Researcher: A histidine with arginines beside it marks this site on the target, phosphohistidine phosphatase. The binder is an antibody Fv.

Target sequence: MQVFIMRHGDAALDAASDSVRPLTPCGCDESRLMANWLKGQKVDIERVLVSPFLRAEQTLDVVGDCMNLPAQVDVLPELTPCGDVGLVSAYLQALANEEIGSVLVISHLPLVGYLVSELCPGETPPMFTTSAIANVTLDESGKGTFNWQMSPCNLKMAKAI

Starting design: VH: QVQLVQSGAEVKKPGSSVKVSCKASGGTLSSYPVSWVRQAPGQGLEWMGGILPEYDVINYAQKFQGRVTITADESTSTAYMELSSLRSEDTAVYYCARPNTFDEDNPALGIWGQGTMVTVSS VL: DIQMTQSPSTLSASVGDRVTITCRASQSVLSYLAWYQQKPGKAPKLLIYKASSLQSGVPSRFSGSGSGTEFTLTISSLQPDDFATYYCQQPAISYWTFGGGTKVEIK

Backbone model:
Amino acid sequence: MQVFIMRHGDAALDAASDSVRPLTPCGCDESRLMANWLKGQKVDIERVLVSPFLRAEQTLDVVGDCMNLPAQVDVLPELTPCGDVGLVSAYLQALANEEIGSVLVISHLPLVGYLVSELCPGETPPMFTTSAIANVTLDESGKGTFNWQMSPCNLKMAKAI
Amino acid sequence: QVQLVQSGAEVKKPGSSVKVSCKASGGTLSSYPVSWVRQAPGQGLEWMGGILPEYDVINYAQKFQGRVTITADESTSTAYMELSSLRSEDTAVYYCARPNTFDEDNPALGIWGQGTMVTVSS
Amino acid sequence: DIQMTQSPSTLSASVGDRVTITCRASQSVLSYLAWYQQKPGKAPKLLIYKASSLQSGVPSRFSGSGSGTEFTLTISSLQPDDFATYYCQQPAISYWTFGGGTKVEIK
């Protein structure tokens, strides 16, 4: 199963509460950049898991404007910044057992980094900039391999060359 | 300024339960993780568990799993921690705490309650 | 669970001394490390968040450094108000843990 782990885009500092901090224009632009790049890799997402925080849901909305996403979107409280990475890993393992081929996960630091480590034995948690995507392959035993990570900065630098 | 005000000191018998309250004044608890931390006399700080009240996301330290129940009432901006099957070793000051501002770059506990002394003696 | 190991457990120092306290995590916590000061009978007070960021209202003689698994708290010139117990804490993973504490005493 292919797992695409994405940190939400850049978000405004001022809001009524943390959970309702919206994406900035930069956060939208960078999430769009990442979604268009992912579409260019011919990725076919079969399931979406997203944090209920506004900035994560808005990141998903931006991605959905750029590429086809499945109708089924699972909003998981476990993907909030306080969430239990072990419960998220167990959820992904259950989807692999249902023969789901690919999953997009949209969440927060530090959870996105620890999710990579949880799925991939021996990996230290990688740092995620906003809108960055990591790819993990889960094999039939549920063991993850960390394949790559891409960020808006990496893509912007590649285009300037 | 947000303040966390805890319920008063309690004296309990072994085998009973205690429920400590933590009320936010001048602000809200709803989108902030609320932690419960205890400290036995002369000992260090020990995290017991926490709750994100808005989404009812609850985590318990493994040591307390099965004995601790953490809840929140958003309508009263109050969090609760209940510890059951009390032992003399549970004699401690119990604190609630939350972040000043919750973003994923600053989850540290900046706002603390005054503490609640719980004494367990026969 | 991530174990947090503080050293030393007790430190004797004089006013004006440079004091360094170390904290080691059993696995990487990135830069998610906090330092707290606690005086007898009081709740802990946040000093440093995100390993090196000074909390508002904390004197500039306090500083933090490190990332990953190794962190330090430094008091550049110890003041009478600084005799207290200091705790590190990882708020990086949902099962938060504190270090065992470092008591700073008058020499």
């Amino acid at each position: 199963m292919q797992v695409f782990i994405m940190r939400h885009g850049d978000a405004a500092l001022d809001a009524a509460s943390d959970s309702v901090r919206p994406l900035t224009p930069c956060g939208c632009d960078e999430s769009r950049l990442m979604a268009n790049w992912l579409k260019g890799q011919k990725v076919d997402i079969e399931r979406v898991l997203v944090s209920p925080f506004l900035r994560a849901e808005q990141t998903l909305d931006v991605v959905g404007d750029c590429m086809n996403l499945p109708a089924q979107v699972d909003v998981l409280p476990e993907l909030t910044p306080c969430g239990d990475v072990g419960l998220v890993s167990a959820y992904l393992q259950a989807l692999a057992n249902e023969e789901i081929g690919s999953v997009l996960v949209i969440s927060h630091l530090p959870l996105v980094g620890y999710l990579v480590s949880e799925l991939c034995p021996g990996e230290t948690p990688p740092m995620f900039t906003t809108s960055a995507i990591a790819n993990v392959t889960l094999d039939e035993s549920g063991k993850g391999t960390f394949n790559w990570q891409m960020s808006p900065c990496n893509l912007k630098m590649a285009k300037a060359i | 300024q947000v303040q966390l005000v805890q319920s008063g000191a309690e004296v309990k018998k072994p085998g009973s339960s205690v429920k400590v309250s933590c009320k936010a004044s001048g602000g809200t608890l709803s989108s902030y993780p609320v932690s419960w931390v205890r400290q036995a006399p002369g000992q260090g700080l020990e995290w017991m568990g926490g709750i994100l009240p808005e989404y009812d996301v609850i985590n318990y330290a493994q040591k307390f799993q099965g004995r601790v129940t953490i809840t929140a009432d958003e309508s009263t901006s109050t969090a609760y921690m209940e510890l059951s099957s009390l032992r003399s070793e549970d004699t401690a000051v119990y604190y609630c705490a939350r972040p000043n501002t919750f973003d994923e770059d600053n989850p540290a506990l900046g706002i603390w309650g005054q503490g609640t002394m719980v004494t367990v003696s026969s | 669970d991530i174990q947090m190991t503080q050293s030393p457990s007790t430190l004797s120092a004089s006013v004006g001394d440079r004091v360094t306290i170390t904290c080691r995590a059993s696995q990487s916590v990135l830069s998610y490390l906090a330092w707290y000061q606690q005086k007898p009978g009081k709740a802990p007070k946040l000093l440093i968040y995100k390993a090196s960021s000074l909390q508002s209202g904390v004197p500039s003689r306090f500083s933090g450094s490190g990332s990953g698994t190794e962190f330090t708290l430094t008091i550049s010139s110890l003041q009478p108000d600084d005799f207290a117990t200091y705790y590190c804490q990882q708020p990086a993973i949902s099962y938060w843990t504190f270090g065992g504490g470092t008591k700073v005493e008058i020499k």

Modeller: That is target H8, with R7 and R55 nearby. I call the antibody's residues heavy or light, numbering sequentially along each chain. All structures and outcomes here come from computation, not measurement.

Researcher: Is light Y95R predicted to strengthen the antibody's hold on the target?

Modeller: No, predicted binding stays roughly where it was. This CDR-L3 tyrosine lies against target D84 and hydrogen-bonds to it. Arginine could in principle pair with that aspartate, but it finds no lasting contact. The starting design stays.

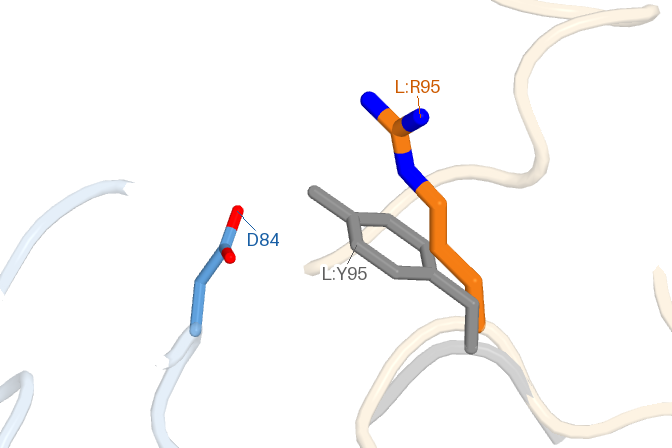
Light Y95R near target D84, with the old side chain gray, the new one orange and target residues blue. Throughout, dashed lines are the polar contacts of just the one model drawn; only those that persist from model to model count as bonds in the text.

Researcher: After heavy E104D, how well does the antibody bind?

Modeller: Less well than before, by prediction. The CDR-H3 glutamate forms salt bridges with target R7 and R55, and hydrogen-bonds to target H8, H108 and the L109 backbone. Aspartate keeps target H8 and R55 and picks up R21, but loses the others. It has the same charge with one carbon fewer, so reach seems to matter. Glutamate stays.

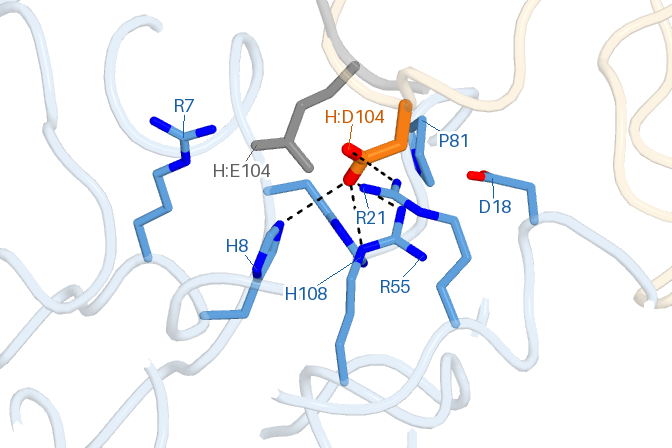
Heavy E104D with target R7, H8, R21, R55 and H108.

Researcher: Does the heavy F102R variant enhance binding?

Modeller: No, it sharply reduces predicted binding and is dropped. The CDR-H3 phenylalanine rests against target D18, P81 and C82. With arginine, the antibody cannot be placed reliably, so there are no new contacts to interpret. A flexible, charged side chain may be a poor substitute for a flat ring here.

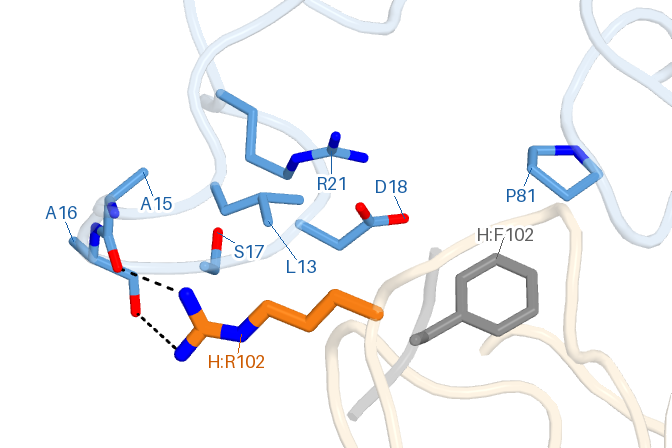
Heavy F102R with target residues including S17, D18, R21 and P81.

Researcher: Does light I93L strengthen the hold?

Modeller: No, computed binding gets weaker, so isoleucine stays. Both side chains touch target Y114 from CDR-L3. Elsewhere, heavy F102 trades target P81 for S17, and light Y95 no longer lies against target D84. Moving the side chain's branch point may shift how the antibody sits.

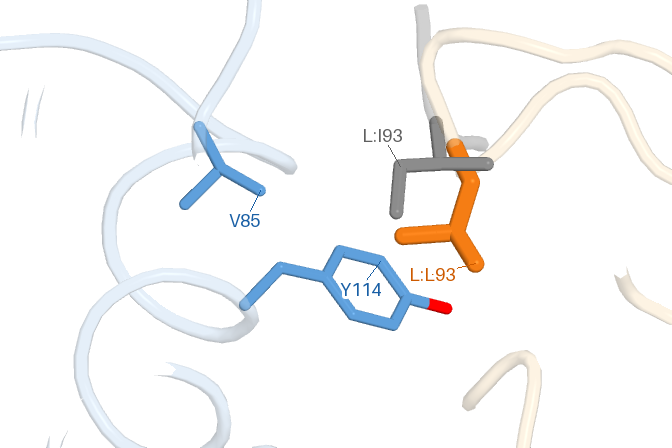
Light I93L beside target V85 and Y114.

Researcher: How well does it bind after heavy Y55F?

Modeller: Probably better than before, the prediction says. The CDR-H2 tyrosine contacts target P52 and F53, and phenylalanine keeps both while adding target S19 and T80. Without the hydroxyl, the ring may settle more closely among these loops. This becomes the best design so far.

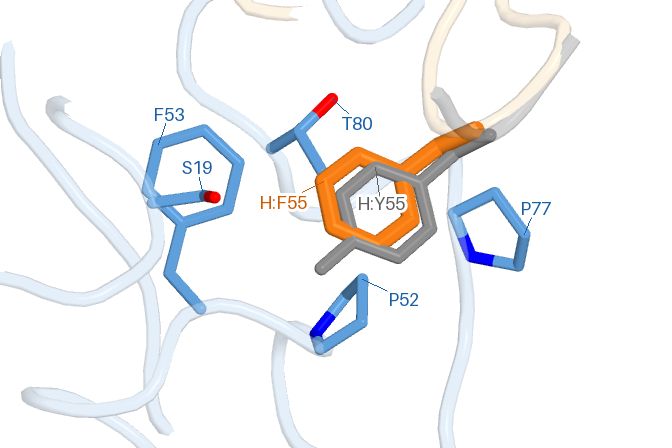
Heavy Y55F among target S19, P52, F53, P77 and T80.

Researcher: Does adding light V29I enhance binding?

Modeller: No, it reduces modelled binding and is not kept. Either CDR-L1 residue only grazes target Y114, but hydrogen bonds disappear elsewhere: light S28 to target Y114, light Y95 to target D84, and heavy E104 to target H108. The extra bulk may nudge the loop and unsettle the wider interface.

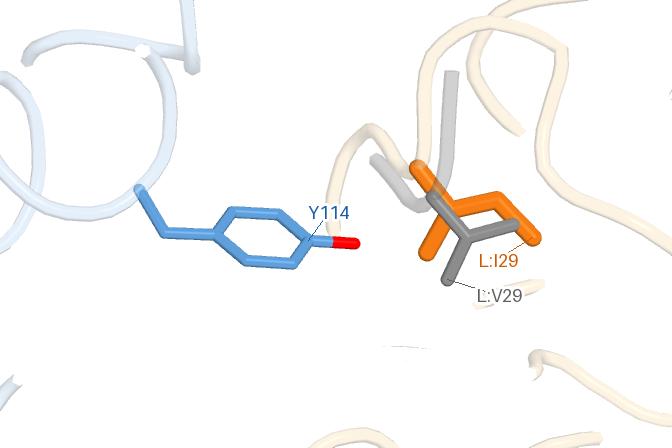
Light V29I near target Y114.

Researcher: Do heavy P33Y and light I93T together strengthen the hold?

Modeller: Yes, they strengthen predicted binding, and both carry forward. Heavy 33, in CDR-H1, still touches target C82, and light 93 still touches target Y114. Tyrosine offers a broader surface and threonine adds polarity, but the unchanged partners don't explain the gain, and neither mutation can be credited alone.

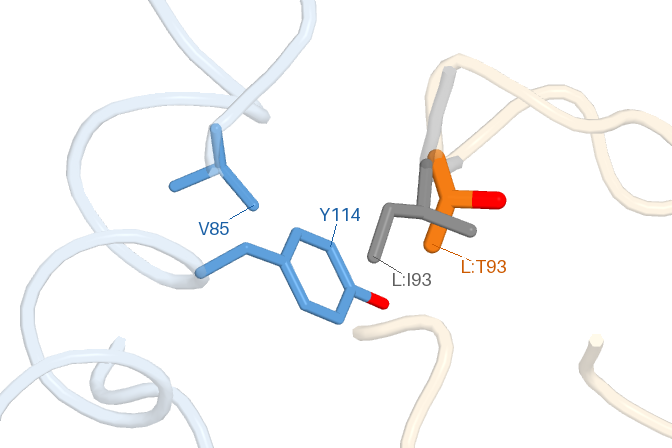
Light I93T beside target V85 and Y114.

Researcher: After heavy Y33V with light T93V, how well does it bind?

Modeller: It is expected to bind far less well than the best design so far. The valines keep the respective contacts with target C82 and Y114. Heavy S31 even gains a hydrogen bond to target S17, while heavy L52 and V57 reach target T80 and C82. The contacts don't account for the drop, which could reflect the lost ring, the lost threonine hydroxyl or both. Neither valine is kept.

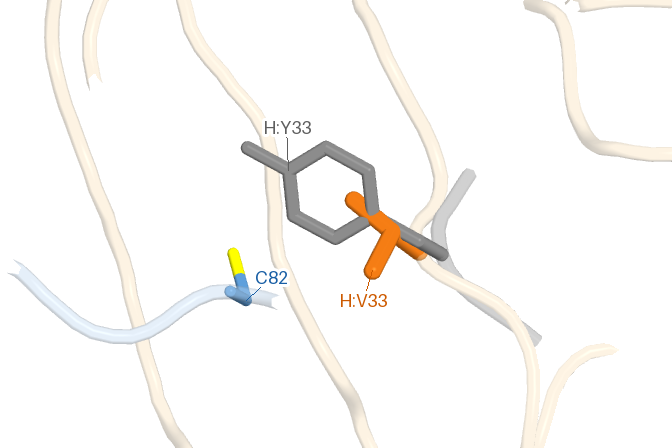
Heavy Y33V next to target C82.

Researcher: Does the variant with heavy E54Q and heavy N59S enhance binding?

Modeller: No, it greatly reduces computed binding, and both CDR-H2 mutations are discarded. Glutamine preserves the glutamate's hydrogen bond to target S19 but removes its charge. Serine, shorter than asparagine, loses the hydrogen bond to the backbone of target C82. That is a plausible cause, though the pair leaves the two effects entangled.

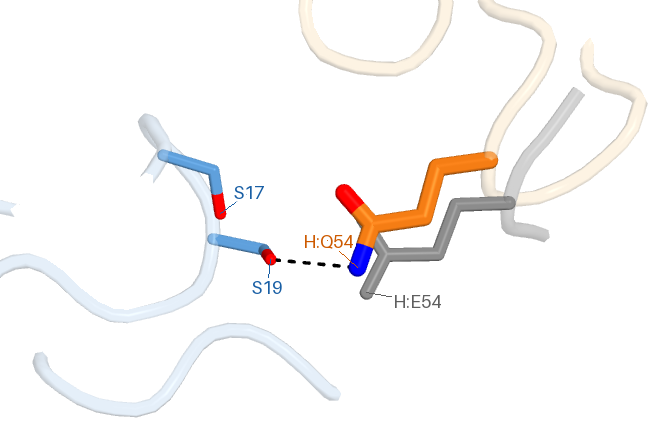
Heavy E54Q with target S17 and S19.

Researcher: Do heavy P107Q and light Y32F strengthen the hold?

Modeller: No, predicted binding stays about level. In CDR-H3, glutamine reaches target C82, where proline has no stable partner. In CDR-L1, phenylalanine keeps the tyrosine's contact with target P110 and adds L109. Touching more of the target brings no clear benefit here, and the pair is set aside.

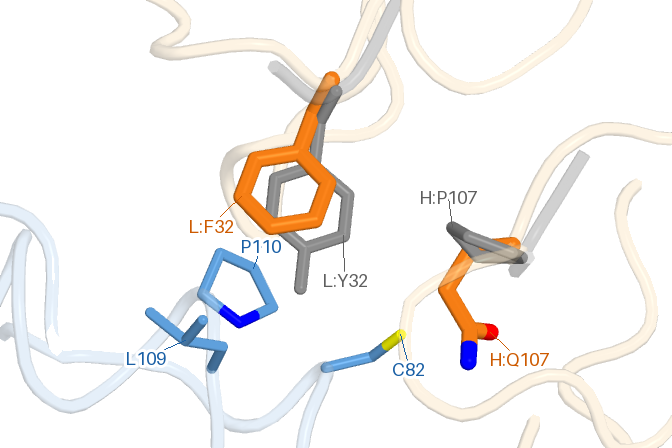
Light Y32F and heavy P107Q with target C82, L109 and P110.

Researcher: And how well does it bind after light Y32F alone?

Modeller: Probably about as well as before, going by the prediction. The ring again touches target L109 and P110, and heavy E104 gains close contact with target H108 and L109. The hydroxyl appears dispensable, but removing it offers no advantage, so tyrosine stays.

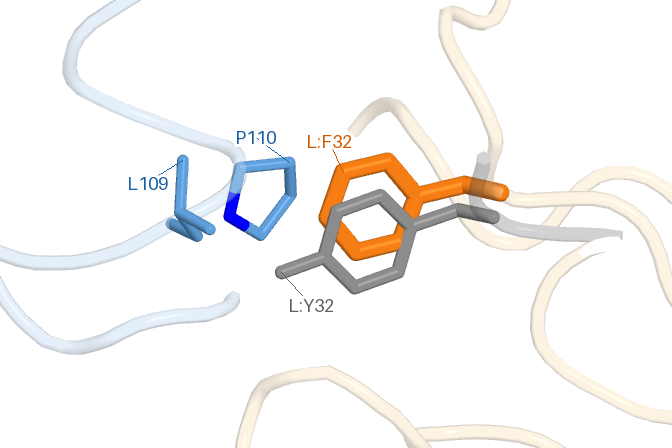
Light Y32F beside target L109 and P110.

Researcher: Does the heavy E104T variant enhance binding?

Modeller: No, it reduces predicted binding, so glutamate remains. Threonine only touches target D18, giving up the salt bridges to target R7 and R55 and the hydrogen bonds to H8 and the L109 backbone. Together with the aspartate result, this suggests that the pocket prefers a negative charge on a long enough side chain.

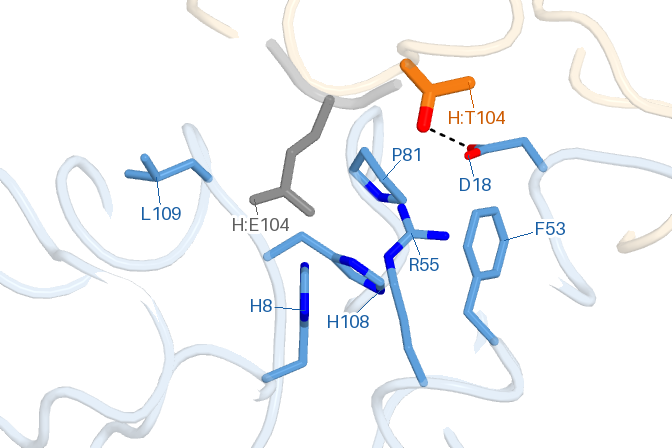
Heavy E104T with target H8, D18, R55, H108 and L109.

Researcher: Does heavy D103Q strengthen the hold?

Modeller: No, modelled binding hardly moves, and aspartate stays. This CDR-H3 residue only brushes target L13, D18 and R21, and glutamine is just as loosely engaged with target D18 and C82. Such a marginal role may be why losing the charge matters little.

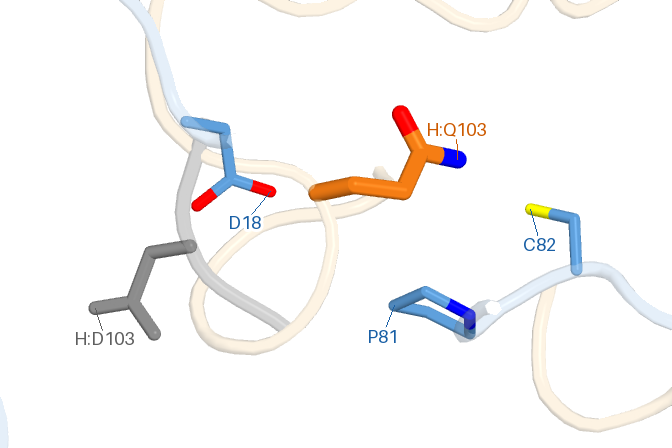
Heavy D103Q near target D18, P81 and C82, with the old binder laid onto the new pose.

Researcher: After heavy L52Y, how well does it bind?

Modeller: About as well as before, by prediction. Leucine and tyrosine both lean on target F53 from CDR-H2. There seems to be room for the larger ring, but it finds no additional partner, and leucine is retained.

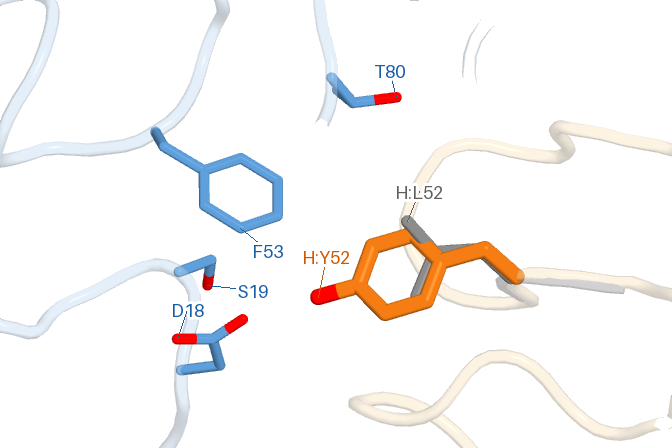
Heavy L52Y with target D18, S19, F53 and T80.

Researcher: Does light Y95R enhance binding when made on the best design so far?

Modeller: Yes, here it enhances predicted binding and is kept. The tyrosine's hydrogen bond to target D84 goes, and arginine again has no lasting contact. However, heavy L52 and V57 now touch target C82, and heavy E104 sits against target H108. The benefit may therefore be indirect. Since the same mutation is neutral in the starting design, it seems to depend on the changes made in between.

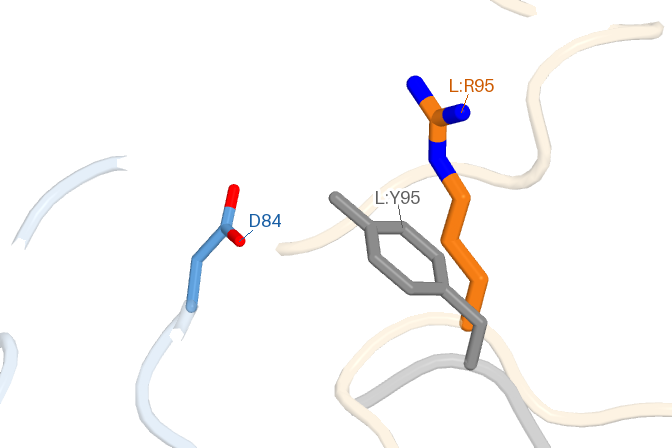
Light Y95R near target D84.

Researcher: Which design is best overall?

Modeller: That last variant, carrying heavy P33Y and Y55F with light I93T and Y95R. It is predicted to bind far better than the start, and its interface is modelled with confidence.

Final design: VH: QVQLVQSGAEVKKPGSSVKVSCKASGGTLSSYYVSWVRQAPGQGLEWMGGILPEFDVINYAQKFQGRVTITADESTSTAYMELSSLRSEDTAVYYCARPNTFDEDNPALGIWGQGTMVTVSS VL: DIQMTQSPSTLSASVGDRVTITCRASQSVLSYLAWYQQKPGKAPKLLIYKASSLQSGVPSRFSGSGSGTEFTLTISSLQPDDFATYYCQQPATSRWTFGGGTKVEIK

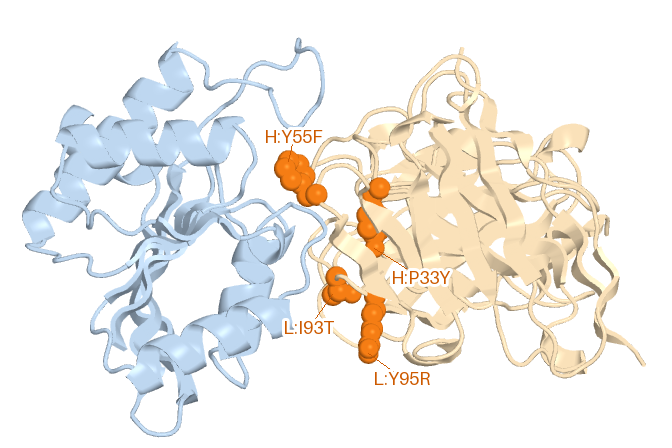
The whole final complex, with the target pale blue, the binder pale orange and side chains that differ from the start as orange spheres.

Researcher: What does this target want from a binder?

Modeller: The predictions favor glutamate at heavy 104, reaching target R7, R55, H8 and H108. Around it they favor nonpolar contact: phenylalanine at heavy 102 against target D18, F53 and P81, and phenylalanine at heavy 55 against target S19, P52 and F53.

They also favor two pairs whose members are not separated: heavy Y33 with light T93, touching target C82 and Y114, and heavy E54 with heavy N59, hydrogen-bonding to target S19 and the C82 backbone. Arginine at light 95 helps only in the later background. Heavy 52, heavy 103 and light 32 tolerate the replacements tried.

The predictions argue against a shorter side chain at heavy 104, arginine at heavy 102, isoleucine at light 29, leucine at light 93, valines at both heavy 33 and light 93, and heavy E54Q combined with N59S. Several of these look conservative, so similar chemistry alone is a poor guide at this site.